# Interface swaps in a minibinder against a MerR-type protein

The target is a bacterial protein containing a MerR-type helix-turn-helix domain, a fold associated with DNA binding.

Target sequence: MAHPASNRGSSHGPQPSFGDLDKPLYTISVAAEILETHPRTLMLYEDAGLIEPFRTSTNRRRYSQRDISKVQVIQHLTREKGVTLAGVRHILSLFETMKRHRVEPPADLREVFDRYSQII

The binder is a helical miniprotein of 66 residues.

Starting sequence: RRRRLSRRERERAIRELAEEYADFPEDFAEELLDDFLERHEVPEEEWEEARRLFRRARREALRRRQ

Here is the predicted structure of the unmutated complex.
């Protein structure tokens, strides 16, 4: 289960407060550079429901550090473990269940499980 | 700061962007154009011309893929 989403704060009228991991920081181009990938890949992940970046009042995307870290987990599964994009969704769901029930992952997935557990 | 692009270089980059993302939703492709224009400090009065070029190039790319 993901960490509780908590802002200290604000009611609707003003902009919401963001935790450090959820602060909307990066445009598409900057996020792609950080991740050493292409904007096309970020759109494909969003279209697949794997990330949902914040949208500004002018409907522009801003990626948070949590988004960056999640994409890095996805990249590891696809590039290092050969998982299809559809498979990634299922593996992340399994990771969430394992964390909730305190079940250890297979040894070859421990590193990526630990990384994902830090952002959920 | 980014190096300033000549008008010819800018127009080429805009066409390449339009072709690269022609099969993506228009709002996403336009967002990449806006990011490009901001990043290269294109004068605001030239943005509409850039958008017209982008949209034309995008339409041509989509037509070629049919």

The target's site combines a nonpolar patch (Ile28, Pro39, Leu42, Met43) with His38 and the positively charged Arg40, Arg60, Arg61 and Arg62. All structures and outcomes here are computed predictions, not measurements. Below, residues belong to the binder unless marked as the target's.

## Variant 1

The Asp23→Arg, Phe28→Trp mutant looks like a large improvement in predicted binding. On helix 2, Trp28 keeps the phenylalanine's contacts with target Ile28, Met43 and Arg61, and trades target Pro39 for Leu42 and Glu46. Loop position 23 loses its salt bridge to target Arg40. The larger ring plausibly covers the patch better, although neither swap is tested alone. Both enter the working design.

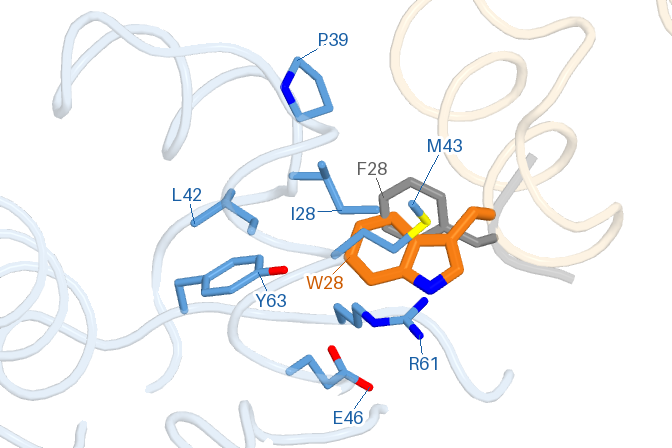
Phe28→Trp, with the old side chain gray, the new one orange, and target residues including Ile28, Leu42 and Met43 blue. Dashes in these pictures mark polar contacts in a single prediction; the text goes by what most predictions agree on, which may be fewer bonds.

## Variant 2

The Leu32→Ile variant is modelled as a far worse binder than the working design. This helix 2 residue still touches target Pro39 but leaves target Ile28, while Phe24 loses target His38 and Pro39. Branching nearer the backbone may disturb packing in this background. Leu32 stays.

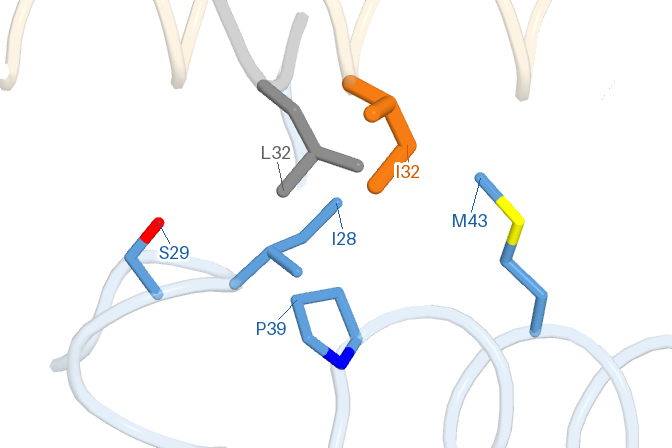
Leu32→Ile beside target Ile28 and Pro39.

## Variant 3

Together, Glu20→Lys, Glu38→Lys and Arg39→Met sharply reduce predicted affinity and are dropped. Position 20, on helix 1, loses its hydrogen bond to target His38. On helix 2, positions 38 and 39 lose salt bridges to target Arg60 and Glu33, respectively, and the binder shifts. Lys38 also lies near target Arg62, where repulsion probably adds to the cost.

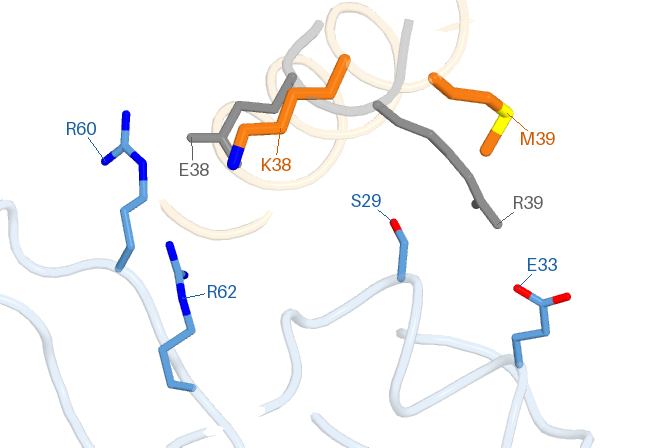
Glu38→Lys and Arg39→Met with target Glu33, Arg60 and Arg62.

## Variant 4

Glu38→Tyr seems to diminish computed affinity. The salt bridge to target Arg60 disappears and the ring finds no lasting partner, suggesting that charge matters more than bulk here. Glu38 stays.

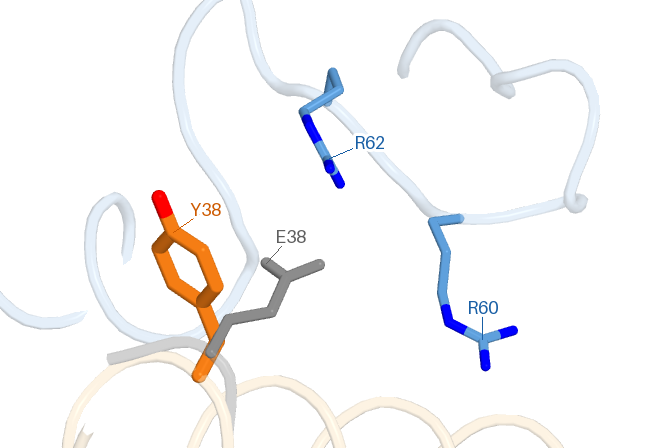
Glu38→Tyr with target Arg60 and Arg62.

## Variant 5

The Trp28→Met, Glu31→Asp, Leu32→Ile mutant looks like a large step backward in predicted binding and is discarded. In the working design, Glu31 lies against target Ile28 and Arg60 and engages both the backbone and side chain of target Arg61. Shortening it while removing the neighboring ring may undermine the interface, but the variant cannot be placed reliably, so its contacts are unknown.

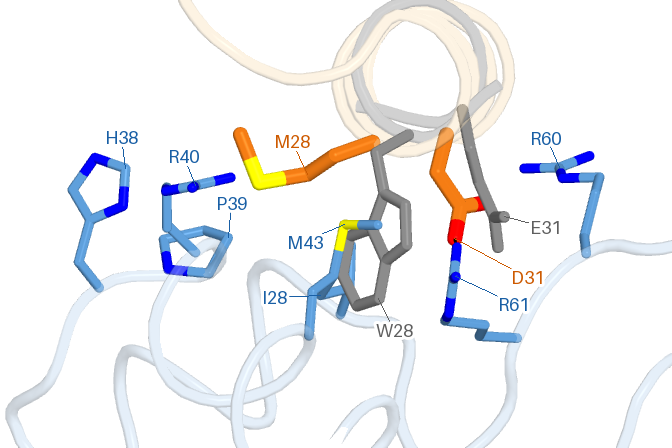
Trp28→Met and Glu31→Asp with target Ile28, Met43, Arg60 and Arg61.

## Variant 6

The Arg23→Asp, Leu32→Ile, Phe54→Tyr variant is predicted to bind better than the working design. Asp23 restores the salt bridge to target Arg40, Ile32 keeps target Ile28 but leaves Pro39, and position 54 on helix 3 makes no steady contact either way. Elsewhere, Tyr21 settles against target His38 and Pro39, while Asp35 trades hydrogen bonds to target Ile28 and Ser29 for a salt bridge to target Arg62.

Since Leu32→Ile alone fares badly, the restored charge pair is a plausible but unproven source of the gain. All three swaps are carried forward.

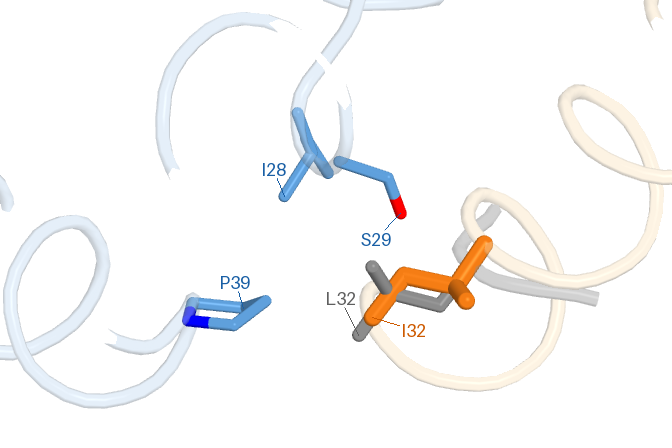
Leu32→Ile with target Ile28, Ser29 and Pro39.

## Variant 7

The Trp28→Ile and Glu31→Lys swaps greatly reduce modelled affinity and are dropped. The binder adopts a different pose, with both positions leaving their former partners for target Leu25, and position 28 also touching target Lys23. A smaller nonpolar residue and a positive charge facing arginines probably suit the original site poorly.

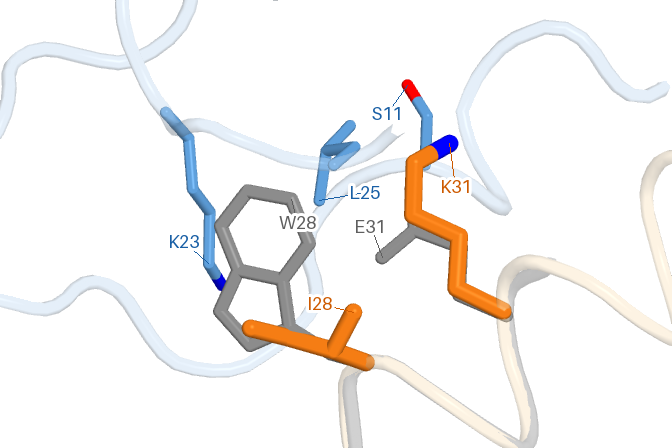
Trp28→Ile and Glu31→Lys near target Lys23 and Leu25, with the earlier binder overlaid on the variant's pose.

## Variant 8

Tyr21→Leu appears to lower predicted affinity. The helix 1 tyrosine rests on target His38 and Pro39, whereas leucine holds neither, and Glu20 loses its hydrogen bond to target His38. An aromatic ring may supply the reach and flat face that this edge needs. Tyr21 stays.

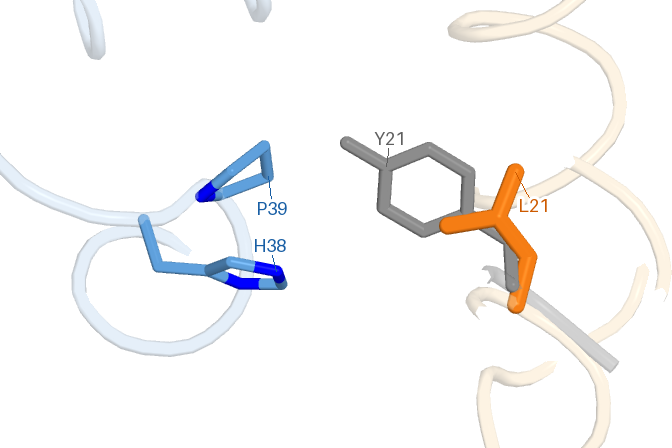
Tyr21→Leu with target His38 and Pro39.

## Variant 9

The Trp28→Tyr, Glu31→Asp, Arg39→Asp mutant looks like a major setback in computed binding and is discarded. Tyr28 gains hydrogen bonds to target Glu46 and Asp47 but loses target Leu42. Asp31 pairs with target Arg60 and Arg61, yet misses target Ile28 and the Arg61 backbone. Position 39 loses only a glancing contact with target Val30. The new polar contacts apparently cannot replace the fit of tryptophan and glutamate.

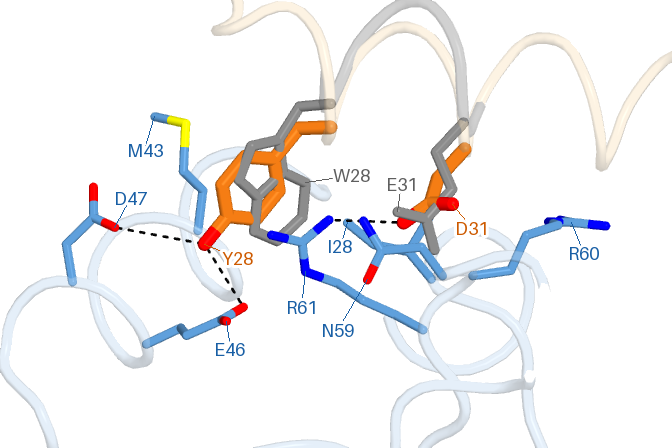
Trp28→Tyr and Glu31→Asp with target Glu46, Asp47, Arg60 and Arg61.

## Variant 10

The Phe24→Leu variant is modelled as neither a better nor a worse binder than the working design. Leucine retains this loop position's contacts with target His38, Pro39 and Arg40, suggesting that nonpolar bulk suffices without a ring. The working design keeps Phe24.

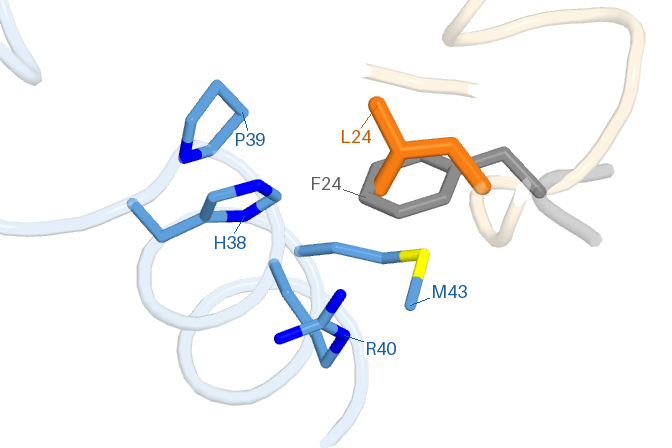
Phe24→Leu with target His38, Pro39 and Arg40.

## Variant 11

Combined, Glu20→Pro, Asp35→Gln and Arg39→Tyr strongly reduce expected affinity and are dropped. No dependable pose emerges, so contacts cannot explain the result. Proline may distort helix 1, and glutamine lacks the charge that pairs Asp35 with target Arg60 and Arg62.

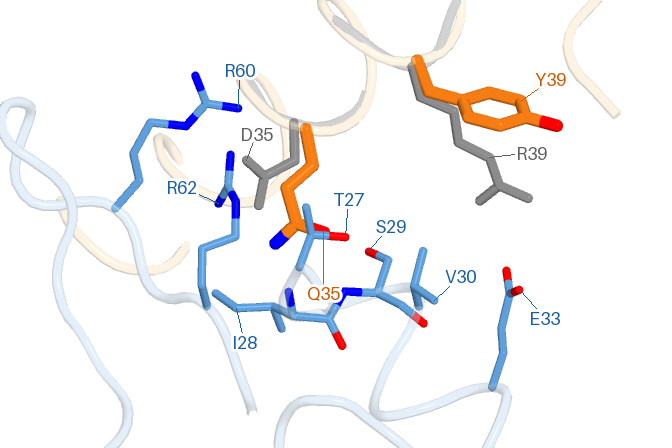
Asp35→Gln and Arg39→Tyr, overlaid on the working design's pose, with target Val30, Arg60 and Arg62.

## Variant 12

Asp23→Trp with Asp35→Ala seems to diminish predicted affinity severely. The salt bridges to target Arg40, Arg60 and Arg62 from these positions vanish, and the binder sits differently. Trp23 has no stable partner, while Ala35 touches target Ser29. The two aspartates probably help orient the binder, and both stay.

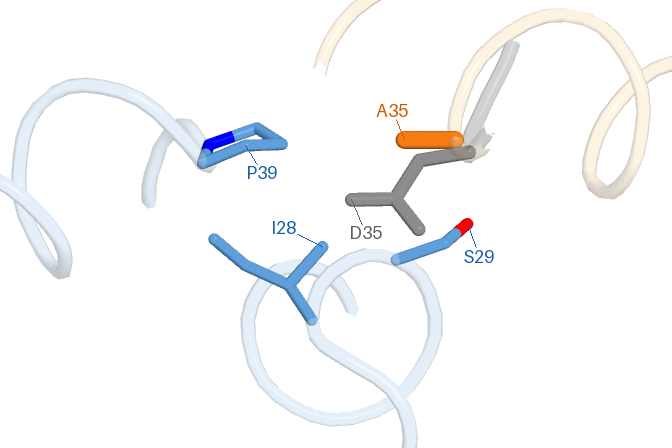
Asp35→Ala near target Ile28 and Ser29, with the earlier binder overlaid on the variant's pose.

## Variant 13

The Phe24→Asn, Ile32→Val, Glu38→Asp mutant looks like a large step down in modelled binding and is discarded. Asn24 hydrogen-bonds to target Arg40 and touches target Met43 but leaves His38 and Pro39, and neighboring Tyr21 and Asp23 of the binder lose their contacts. The shorter Val32 no longer reaches target Ile28, nor Asp38 the target arginines. Any of these losses may contribute.

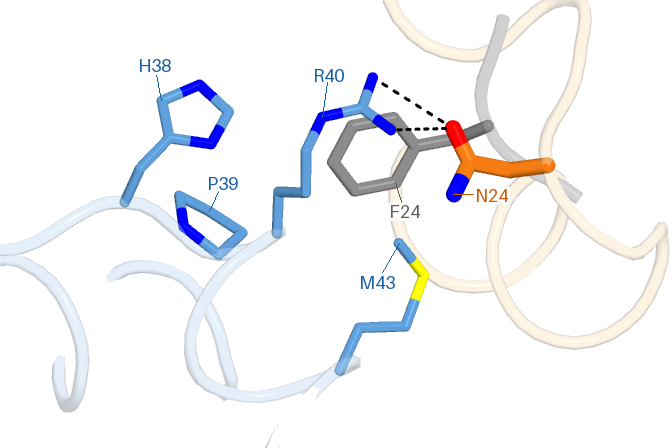
Phe24→Asn with target His38, Pro39, Arg40 and Met43.

## Variant 14

The Arg39→Glu variant is predicted to be a better binder and becomes the working design. Arg39 only grazes target Val30 and Glu39 has no persistent partner, so direct contacts do not explain the gain. A more negative helix 2 may complement the arginine-rich site at longer range.

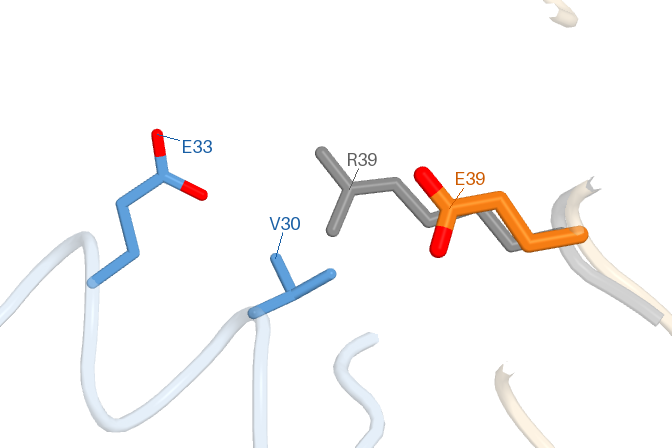
Arg39→Glu with target Val30 and Glu33.

## Variant 15

The Glu31→Gly, Ile32→Thr and Glu38→Arg swaps cut computed affinity steeply and are dropped. The binder's placement is too uncertain to assign contacts. Likely causes are removal of the side chain that holds target Arg61, added polarity against target Ile28, and a positive charge facing target Arg60 and Arg62.

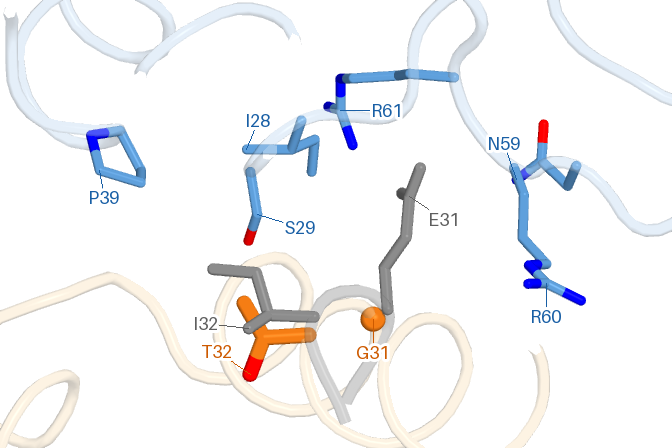
Glu31→Gly and Ile32→Thr, overlaid on the working design's pose, with target Ile28, Arg60 and Arg61.

## Variant 16

Asp35→Thr appears to weaken predicted affinity greatly. Threonine still rests on target Thr27 but cannot form the salt bridges to target Arg60 and Arg62. Asp34 picks up target Arg60 and Glu39 hydrogen-bonds to target Ser29, without making up the loss. This single swap points to the value of a negative charge at position 35, so Asp35 stays.

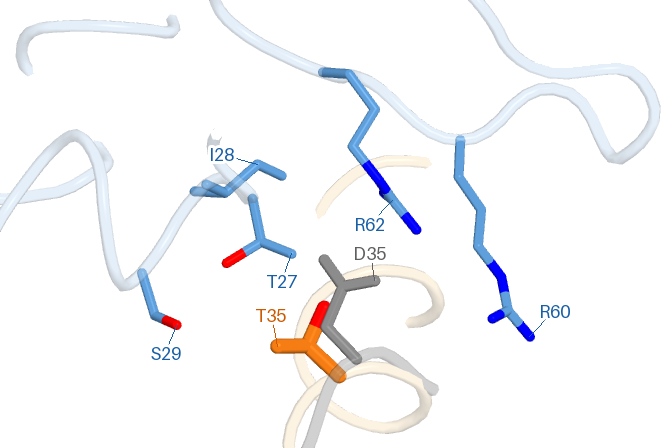
Asp35→Thr with target Thr27, Arg60 and Arg62.

## Variant 17

The Glu31→Ser, Ile32→Val mutant looks like a large step backward in expected binding and is discarded. Ser31 loses the salt bridge and backbone hydrogen bond to target Arg61, and both new residues merely brush target Ile28. They seem too short for the site, and new salt bridges from Asp27 to target Arg55 and Arg61 do not compensate.

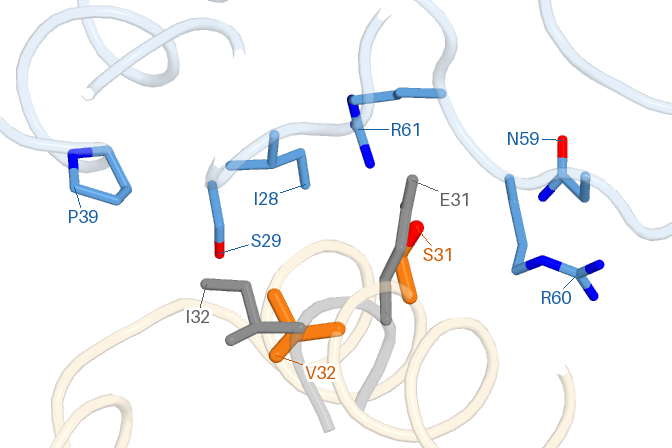
Glu31→Ser and Ile32→Val with target Ile28, Arg60 and Arg61.

## What the target favors

The best design is variant 14, predicted to bind far better than the start. It carries Phe28→Trp, Leu32→Ile, Arg39→Glu and Phe54→Tyr.

Final sequence: RRRRLSRRERERAIRELAEEYADFPEDWAEEILDDFLEEHEVPEEEWEEARRLYRRARREALRRRQ

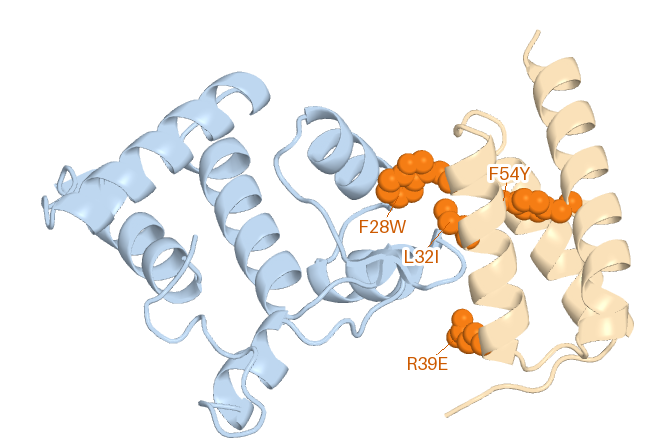
The final complex, with the target pale blue, the binder pale orange, and side chains that differ from the start as orange spheres.

The predictions favor a nonpolar center, with Trp28 over target Ile28, Leu42, Met43 and Arg61, and leucine or isoleucine at position 32, depending on context. Target His38 and Pro39 are best covered by aromatic Tyr21 together with phenylalanine or leucine at position 24.

Around this center they favor acids: Asp23 for target Arg40, Glu31 for target Arg61, and Asp35 and Glu38 for target Arg60 and Arg62. Single swaps support the acids at 35 and 38 and the peripheral Glu39, while the evidence at 23, 28 and 31 comes from combined swaps. The predictions argue against neutralizing or reversing these charges, shortening the interface glutamates, or placing smaller side chains at 28 and 32.